# Design review: an antibody Fv against a pentapeptide repeat protein

The starting design is an antibody Fv modelled against a pentapeptide repeat protein from *Chlorogloeopsis fritschii*.

Target sequence: MIEGILEGCNMEGASLRNAGLGDSTIGDTNLRNANLEGCSGEISMINVELTGAVGFRPSIVFAGYRKLTLPDGRFIADWQTEEI

Starting Fv: VH: EVQLVESGGGLVQPGGSLRLSCAASGFTVSKQRMSWVRQAPGKGLEWVSVINRFGSTQYADSVKGRFTISRHNSKNTLYLQMNSLRAEDTAVYYCARAVFGFDVWGQGTTVTVSS VL: DIVMTQSPSFLSASVGDRVTITCRASQGVSKLGLAWYQQKPGKAPKLLIYAAGYLQSGVPSRFSGSGSGTEFTLTISSLQPEDFATYYCQQADYSGRATFGQGTKLEIK

The predicted pose of the binder on its target:
């Protein structure tokens, strides 16, 4: 279960399957190829790498995002100028 | 264009009540963290309260139990209900969107608590 | 609550100078919740830096931030006449509780 703040982590390939994310903030974190299937919660992300991650849903980052690399490799600089 | 406009400030006696409003345009208030910040004359910034998208709230200790943050979703408006006002509550009150830092601020509304 | 202490509280500098303002937290804070603001008299604050080191859109590149743990800095690499203002640091935790530093008033010589 991930709640609180994740900062500067390398979680490439990590399983967050069914994790409760709550109001967490994730920043400067590598989630390449991570498994986000079944995650609950709506969180903030800044400078997070999700290339190849599975189970990501846009609702996961409803609290806001900046400098986000999506599972398909697209980079979003600011959620206010681009939506996923 | 993203914009916040505060209103509802005024002169009130100690022990009195006042409700501040913050009308938002260009984004949906209920989908964002929103905060109130105040600034007493000639003083620095003081965070007052926050409401998150799930309706969970936090308050500065100085106002806890006296102030209530809330929102009205169809009006896209944030509120601050201030009760049991004291002289030290005299300030300009700003509302702010709190996504990453406080990235959008209103112009402020002035509350004066005086006999 | 976490106390944020800025130094210096007052600073006088010339156009073209490099200016550094420091913010110290009473305990370790996440840089993800650390922001810097500029406020001019009679105006609302303006966000300059978020997450300790990321430049807000529309803010000149002469502004930068760095730091982690208990010590954070805002740097203006070449001071311009429009930069006289009061500067605030702010931390926010995961719940959205926040505290501001006491402010640094920057005057241009």
């Amino acid at each position: 279960m991930i709640e609180g703040i994740l900062e500067g982590c390398n979680m490439e390939g990590a399983s967050l399957r069914n994790a409760g994310l709550g109001d967490s903030t994730i920043g400067d974190t590598n989630l390449r190829n991570a498994n986000l299937e079944g995650c609950s919660g709506e969180i903030s992300m800044i400078n997070v790498e999700l290339t190849g991650a599975v189970g990501f849903r846009p609702s996961i980052v409803f609290a806001g995002y900046r400098k986000l690399t999506l599972p398909d490799g697209r980079f979003i600089a600011d959620w206010q100028t681009e939506e996923i | 264009e993203v914009q916040l406009v505060e209103s509802g400030g005024g002169l009130v006696q100690p022990g009195g009540s006042l409700r501040l409003s913050c009308a938002a345009s260009g984004f949906t208030v209920s989908k964002q963290r929103m905060s109130w910040v105040r600034q007493a004359p000639g003083k620095g910034l003081e965070w007052v309260s926050v409401i998150n998208r799930f309706g969970s709230t936090q308050y500065a200790d100085s106002v806890k139990g006296r102030f209530t943050i809330s929102r009205h979703n169809s009006k896209n408006t944030l509120y601050l209900q201030m009760n049991s006002l004291r002289a030290e509550d005299t300030a300009v009150y700003y509302c702010a969107r709190a996504v990453f830092g406080f990235d959008v601020w209103g112009q402020g509304t002035t509350v004066t608590v005086s006999s | 609550d976490i106390v944020m202490t800025q130094s210096p509280s007052f600073l006088s500098a010339s156009v073209g100078d490099r200016v550094t303002i420091t913010c110290r937290a009473s305990q370790g804070v996440s840089k993800l919740g650390l922001a810097w603001y500029q406020q001019k008299p009679g105006k609302a604050p303006k966000l300059l830096i978020y997450a300790a080191g990321y430049l807000q859109s529309g803010v000149p590149s002469r502004f930068s931030g760095s730091g982690s743990g208990t010590e954070f800095t805002l740097t203006i690499s070449s001071l311009q006449p429009e930069d006289f203002a009061t500067y605030y640091c702010q931390q926010a935790d995961y719940s959205g509780r926040a505290t501001f530093g006491q402010g640094t008033k920057l005057e241009i010589k």

Numbering runs sequentially along each chain. Antibody residues are labelled heavy-chain or light-chain, and unlabelled residues are the target's.

Heavy-chain Phe100, in CDR-H3, lies across the target strands Ser44–Ile46 and Tyr65–Arg66, while CDR-H2 meets the acidic loop residues Asp23 and Glu42. CDR-L1 covers Ile5, Glu7, Thr25 and Gly27, and the region around CDR-L2 reaches Asp28, Ile46, Asn47, Arg66 and Lys67.

All structures here are models, and every effect on binding is predicted from them rather than measured. Each design is built on and compared with the reference, the best design so far, which at first is the starting Fv.

## 1. Heavy-chain Phe100Ile + light-chain Lys31Tyr

Heavy-chain Phe100 contacts Ser44–Ile46 and Gly64–Arg66, and light-chain Lys31 lies against Glu7, hydrogen bonding to it through the backbone. The predicted effect is positive, and this design becomes the reference.

The isoleucine keeps that patch except Met45 and adds a backbone hydrogen bond to Arg66. The tyrosine rests on Glu7 and hydrogen bonds to Asp28, while light-chain Ala51 gains Ile46. The reach to Asp28 may help, but the two changes cannot be credited separately.

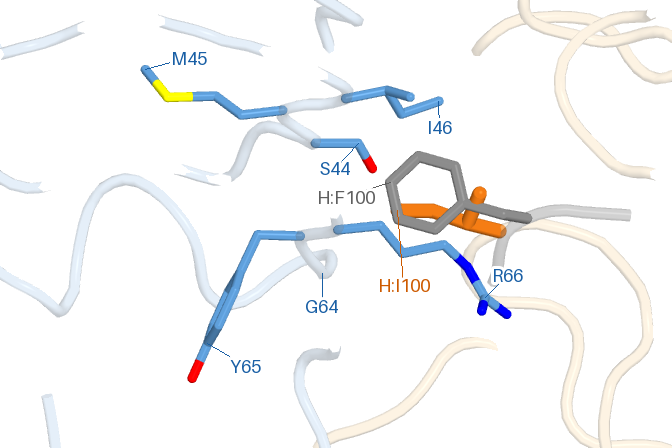
Heavy-chain Phe100Ile beside Ser44–Ile46 and Gly64–Arg66, with the old side chain gray, the new one orange and target residues blue. These views use one predicted model apiece and draw its polar contacts as dashes; the discussion ignores those that don't recur across predictions.

## 2. Heavy-chain Arg53Lys + light-chain Tyr54Phe

Heavy-chain Arg53 forms a salt bridge with Glu42 and touches Phe62. Light-chain Tyr54 hydrogen bonds to Asp28 and Asn47 and leans on Ile46 and Lys67. The predicted effect is strongly negative, so the reference stands.

The Fv cannot be placed reliably, leaving no new contacts to read. Both changes look conservative, but phenylalanine lacks the hydroxyl and lysine lacks arginine's broad guanidinium group. Either loss could matter.

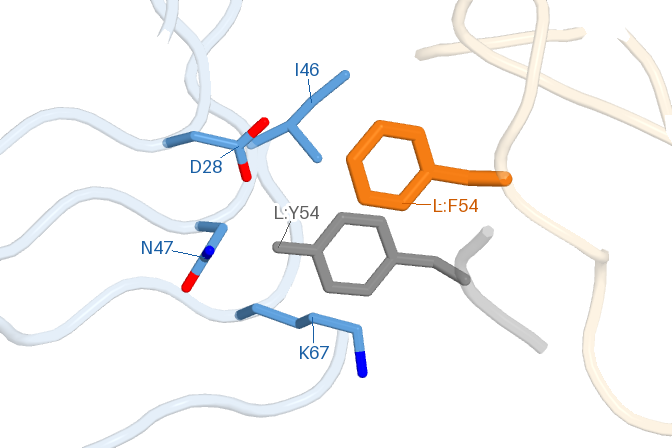
Light-chain Tyr54Phe with Asp28, Ile46, Asn47 and Lys67.

## 3. Light-chain Ser30Tyr

Light-chain Ser30, in CDR-L1, touches Ile5 and hydrogen bonds to Glu7. Replacing it has a negative predicted effect, and the change is set aside.

The ring contacts both residues but loses the hydrogen bond. Neighbouring loop residues gain contacts with Ile5 and Glu7, while heavy-chain Ile100 loses Gly64 and light-chain Ala51 loses Ile46. In this background, the added packing apparently fails to offset those losses.

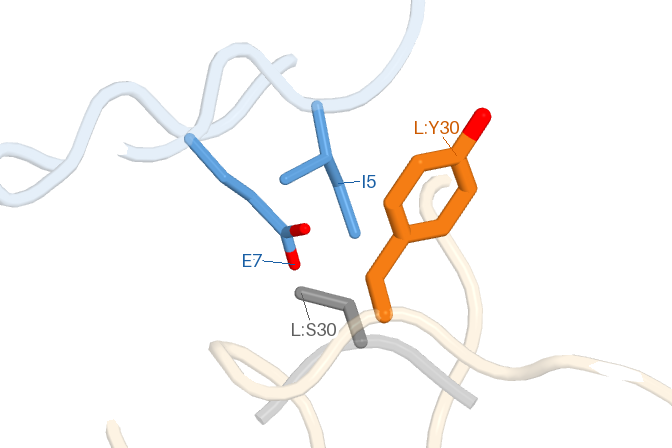
Light-chain Ser30Tyr next to Ile5 and Glu7.

## 4. Light-chain Gly33Arg

Light-chain Gly33, also in CDR-L1, has no persistent contact with the target. Here the predicted effect is positive, and the arginine joins the reference.

It lies against Ile5 and hydrogen bonds to Thr25 and the backbone of Asp23, although light-chain Tyr94 loses Gly4. A long side chain tipped with hydrogen-bond donors probably suits this spot because it spans a gap that glycine leaves empty.

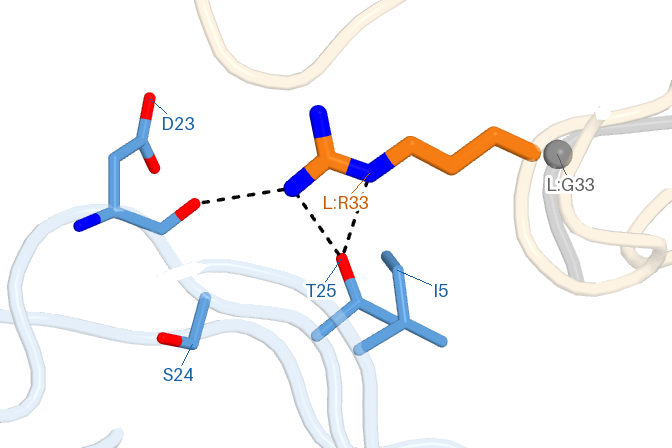
Light-chain Gly33Arg with Ile5, Asp23, Ser24 and Thr25.

## 5. Heavy-chain Ile100Phe + light-chain Ser30Tyr

Heavy-chain Ile100 now touches Ile46 and Gly64–Arg66, and light-chain Ser30 still meets Ile5 and hydrogen bonds to Glu7. The pair has a large positive predicted effect and is carried forward as the reference.

The restored phenylalanine adds Ser44, Met45 and Trp79, and the tyrosine covers Ile5 and Glu7. CDR-H2 gains contacts with Gly22, Asp23 and Ala63, though heavy-chain Asp103 loses its salt bridge to Arg66. The broader aromatic footprint is a plausible reason. Because the same tyrosine was unfavorable alone in design 3, it may be a passenger or may depend on its new surroundings.

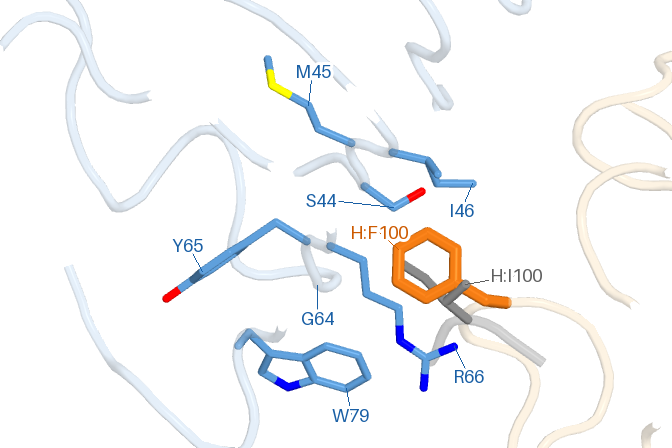
Heavy-chain Ile100Phe against Ser44–Ile46, Gly64–Arg66 and Trp79.

## 6. Heavy-chain Phe54Ala + light-chain Tyr54Glu

Heavy-chain Phe54 covers Gly22, Asp23, Gly41 and Glu42. Light-chain Tyr54 hydrogen bonds to Asp28 and Asn47 and contacts Ile46 and Lys67. The predicted effect is sharply negative, and neither change is kept.

The alanine only grazes Asp23. The glutamate keeps Ile46 and pairs with Lys67 but loses the bonds to Asp28 and Asn47, while heavy-chain Arg53 moves its salt bridge from Glu42 to Asp23. A new charge pair seems poor compensation for two rings.

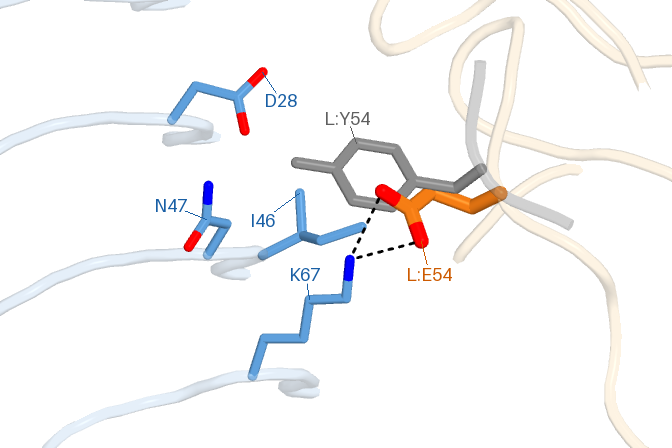
Light-chain Tyr54Glu among Asp28, Ile46, Asn47 and Lys67.

## 7. Heavy-chain Arg33Leu + light-chain Tyr30Phe

Heavy-chain Arg33, in CDR-H1, forms a salt bridge with Asp23 in the reference, and light-chain Tyr30 rests on Ile5 and Glu7. The result is a large negative predicted effect, leaving the reference in place.

The phenylalanine keeps the tyrosine's contacts, whereas the leucine hardly reaches Asp23, and CDR-H2 loses contacts with Asp23, Gly41 and Phe62. The lost salt bridge is the likelier cause, though it is not tested alone.

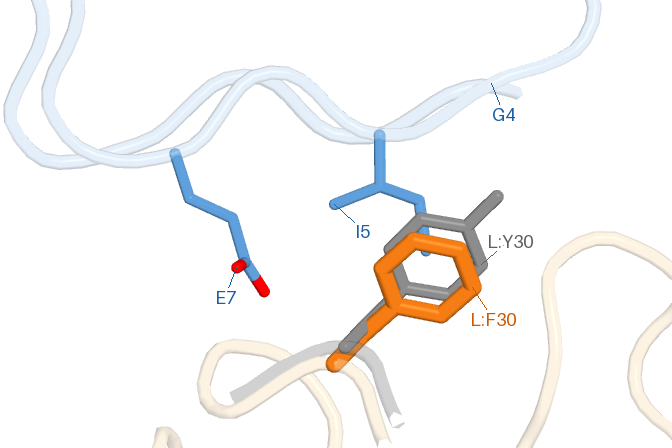
Light-chain Tyr30Phe near Gly4, Ile5 and Glu7.

## 8. Light-chain Leu32Trp

Light-chain Leu32 nestles among Ile5, Glu7 and the Thr25–Gly27 strand, with a backbone hydrogen bond to Glu7. For tryptophan the predicted effect is strongly negative, and leucine stays.

No dependable binding arrangement emerges. The leucine is already closely surrounded, so the much larger indole probably cannot fit without displacing the loop.

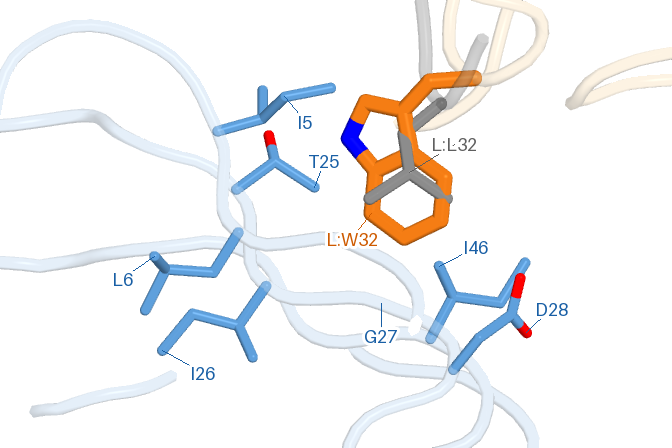
Light-chain Leu32Trp with Ile5, Leu6, Thr25–Asp28 and Ile46.

## 9. Light-chain Tyr50Glu + Tyr54Trp

Light-chain Tyr50, a framework residue, contacts Ile46 and hydrogen bonds to Arg66. Light-chain Tyr54 also touches Ile46, along with Lys67, and bonds to Asp28 and Asn47. Together the changes have a strongly negative predicted effect and are dropped.

The glutamate forms a salt bridge with Arg66 but leaves Ile46. The tryptophan touches Ile46, Asn47 and Lys67 without either hydrogen bond, and heavy-chain Phe100 trades Trp79 for Thr25. Tyrosine may suit this mixed surface because it both covers Ile46 and bonds to the polar rim.

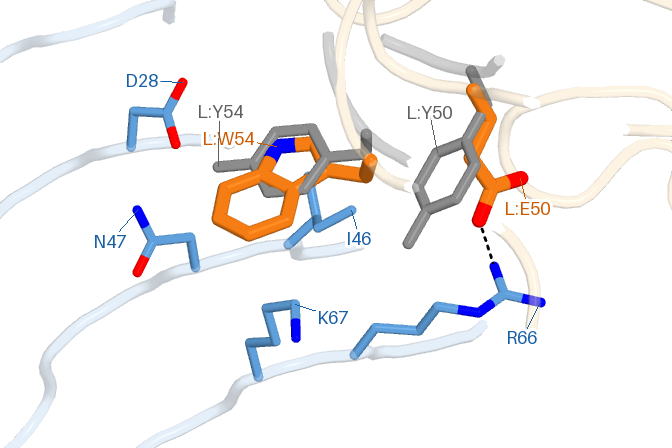
Light-chain Tyr50Glu + Tyr54Trp with Asp28, Ile46, Asn47, Arg66 and Lys67.

## 10. Heavy-chain Phe100Thr

Heavy-chain Phe100 spans Ser44–Ile46, Gly64–Arg66 and Trp79. With threonine the predicted effect is negative, so the reference is retained.

The small side chain keeps only Ile46 and a hydrogen bond to Arg66, while light-chain Tyr50 loses its own bond to that arginine. This single change suggests that broad coverage is worth more here than a polar contact.

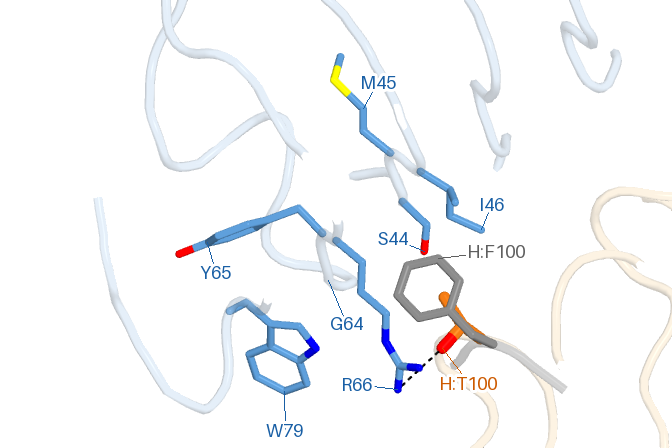
Heavy-chain Phe100Thr beside Ser44–Ile46, Gly64–Arg66 and Trp79.

## 11. Heavy-chain Asn52Pro + light-chain Tyr31Gln

Heavy-chain Asn52 touches Asp23. Light-chain Tyr31 lies on Glu7 and hydrogen bonds to Asp28, the Gly8 backbone and, through its own backbone, Glu7. The predicted effect is negative by a wide margin, and the reference holds.

The glutamine retains only the backbone bond to Glu7. The proline scarcely meets Asp23, and nearby heavy-chain Phe54 loses Gly22 and Gly41. Proline may distort CDR-H2, and glutamine may be too short to replace the tyrosine.

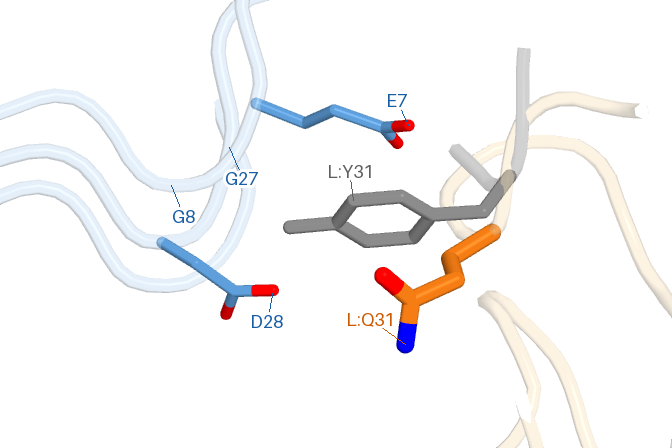
Light-chain Tyr31Gln with Glu7, Gly8, Gly27 and Asp28.

## 12. Heavy-chain Arg33Tyr + light-chain Tyr94Arg

Heavy-chain Arg33 pairs with Asp23. Light-chain Tyr94, in CDR-L3, contacts Gly4, Asp23 and Ser24 and hydrogen bonds to the Asp23 backbone. Again the predicted effect is strongly negative, and both changes are discarded.

The new tyrosine hydrogen bonds to Asp23 without balancing its charge, and the new arginine touches only Gly4. Exchanging these side-chain types probably weakens the hold on the Asp23 loop from both sides.

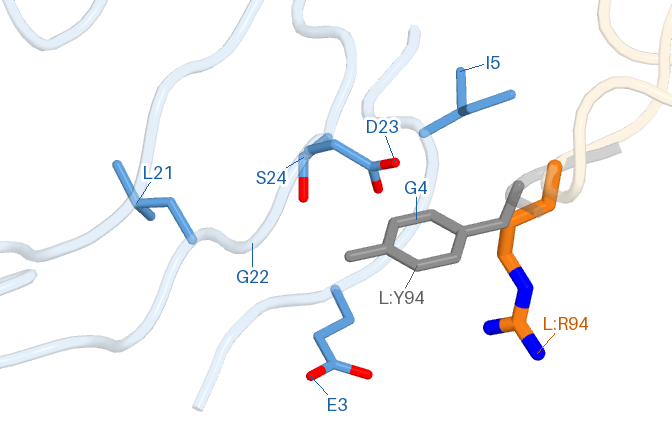
Light-chain Tyr94Arg near Glu3–Ile5 and Leu21–Ser24.

## 13. Heavy-chain Arg97Ile + light-chain Arg33Gly

Heavy-chain Arg97, in CDR-H3, hydrogen bonds to Gln80, and light-chain Arg33 engages Ile5, Thr25 and the Asp23 backbone. A large negative predicted effect keeps the reference as it is.

The isoleucine touches Trp79 instead of Gln80, and the glycine makes no lasting contact. Undoing the gain of design 4 probably contributes, but the heavy-chain change may also carry a cost.

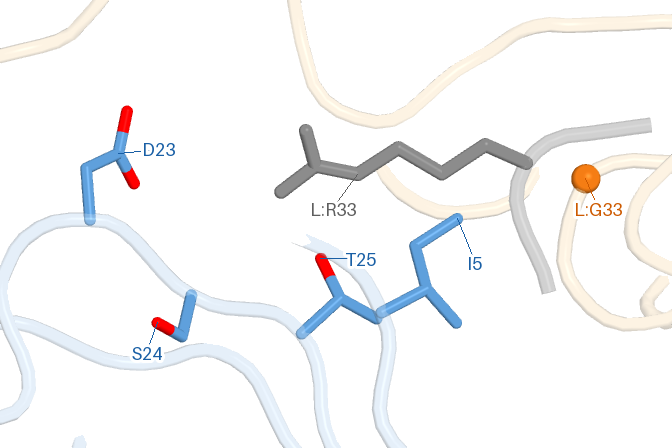
Light-chain Arg33Gly with Ile5, Asp23, Ser24 and Thr25.

## 14. Heavy-chain Phe100Leu + light-chain Tyr94Asp

Heavy-chain Phe100 covers the strand patch and Trp79, while light-chain Tyr94 meets Gly4, Asp23 and Ser24. This combination's predicted effect is strongly negative, and it is not adopted.

The leucine reaches only Ile46, Tyr65 and Arg66, and the aspartate only Ile5. Both footprints shrink, and an acid may be unwelcome near Asp23. Since isoleucine in place of this phenylalanine accompanied a gain in design 1, an aliphatic side chain need not explain the whole drop.

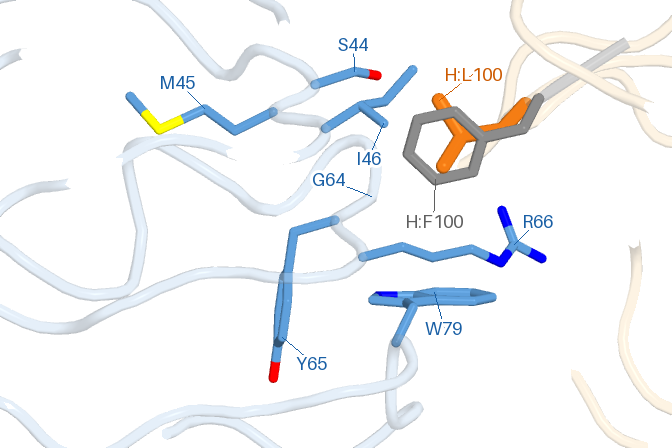
Heavy-chain Phe100Leu against Ser44–Ile46, Gly64–Arg66 and Trp79.

## 15. Heavy-chain Val99Ala + light-chain Tyr31Gln

Heavy-chain Val99 touches Trp79, and light-chain Tyr31 links Glu7, Gly8 and Asp28. The predicted effect is large and negative, so the reference is unchanged.

The alanine loses Trp79, the glutamine again keeps just the backbone bond to Glu7, and CDR-H2 sheds several contacts. The glutamine's appearance in two poor designs casts suspicion on it, although each includes another change.

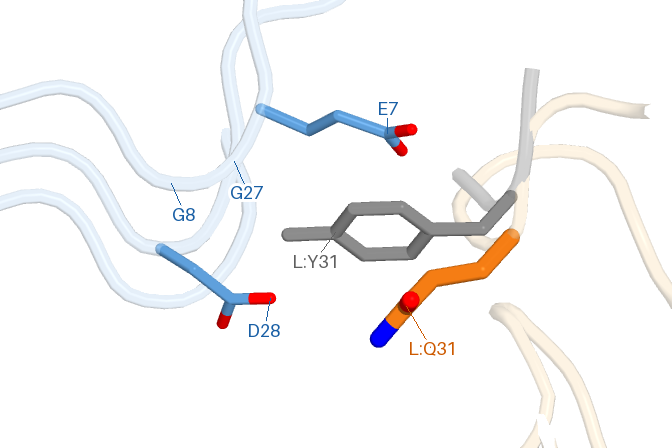
Light-chain Tyr31Gln beside Glu7, Gly8, Gly27 and Asp28.

## The best design

Design 5 is the best overall, with a confidently modelled interface and predicted binding far better than the start. Its net changes are light-chain Ser30Tyr + Lys31Tyr + Gly33Arg, all in CDR-L1.

Final Fv: VH: EVQLVESGGGLVQPGGSLRLSCAASGFTVSKQRMSWVRQAPGKGLEWVSVINRFGSTQYADSVKGRFTISRHNSKNTLYLQMNSLRAEDTAVYYCARAVFGFDVWGQGTTVTVSS VL: DIVMTQSPSFLSASVGDRVTITCRASQGVYYLRLAWYQQKPGKAPKLLIYAAGYLQSGVPSRFSGSGSGTEFTLTISSLQPEDFATYYCQQADYSGRATFGQGTKLEIK

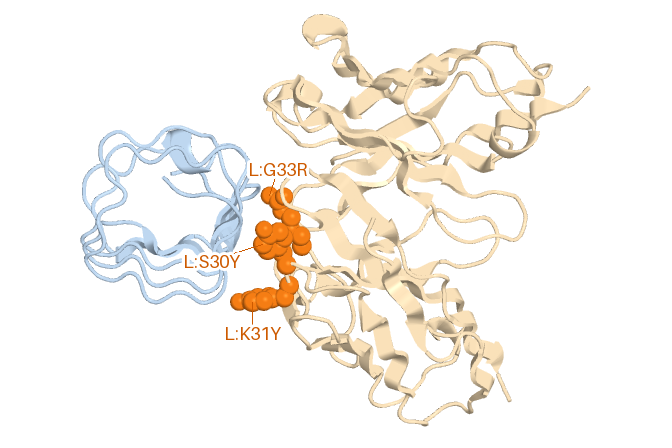
The whole final complex, with the target pale blue, the antibody pale orange and side chains that differ from the start as orange spheres.

## What this target wants

The predictions favor broad aromatic coverage of the strands around Ile46 and Arg66, supplied by heavy-chain Phe100 and light-chain Tyr50 and Tyr54, with the hydroxyls bonding to the polar rim. In CDR-L1 they favor a long hydrogen-bond donor, light-chain Arg33, reaching Thr25 and the Asp23 backbone, and a medium-sized hydrophobe, light-chain Leu32, over the Thr25–Gly27 strand. Light-chain Tyr31 appears useful for reaching Asp28, while the value of light-chain Tyr30 remains uncertain.

At the acidic loops, the favored arrangement pairs heavy-chain Arg33 with Asp23 and heavy-chain Arg53 with Glu42, flanked by the rings of heavy-chain Phe54 and light-chain Tyr94. That evidence comes from paired changes and is less secure.

The predictions argue against putting tryptophan in place of light-chain Leu32, shrinking heavy-chain Phe100 to threonine or removing light-chain Arg33. More tentatively, they disfavor trading the interface tyrosines for charged residues, even where a salt bridge results.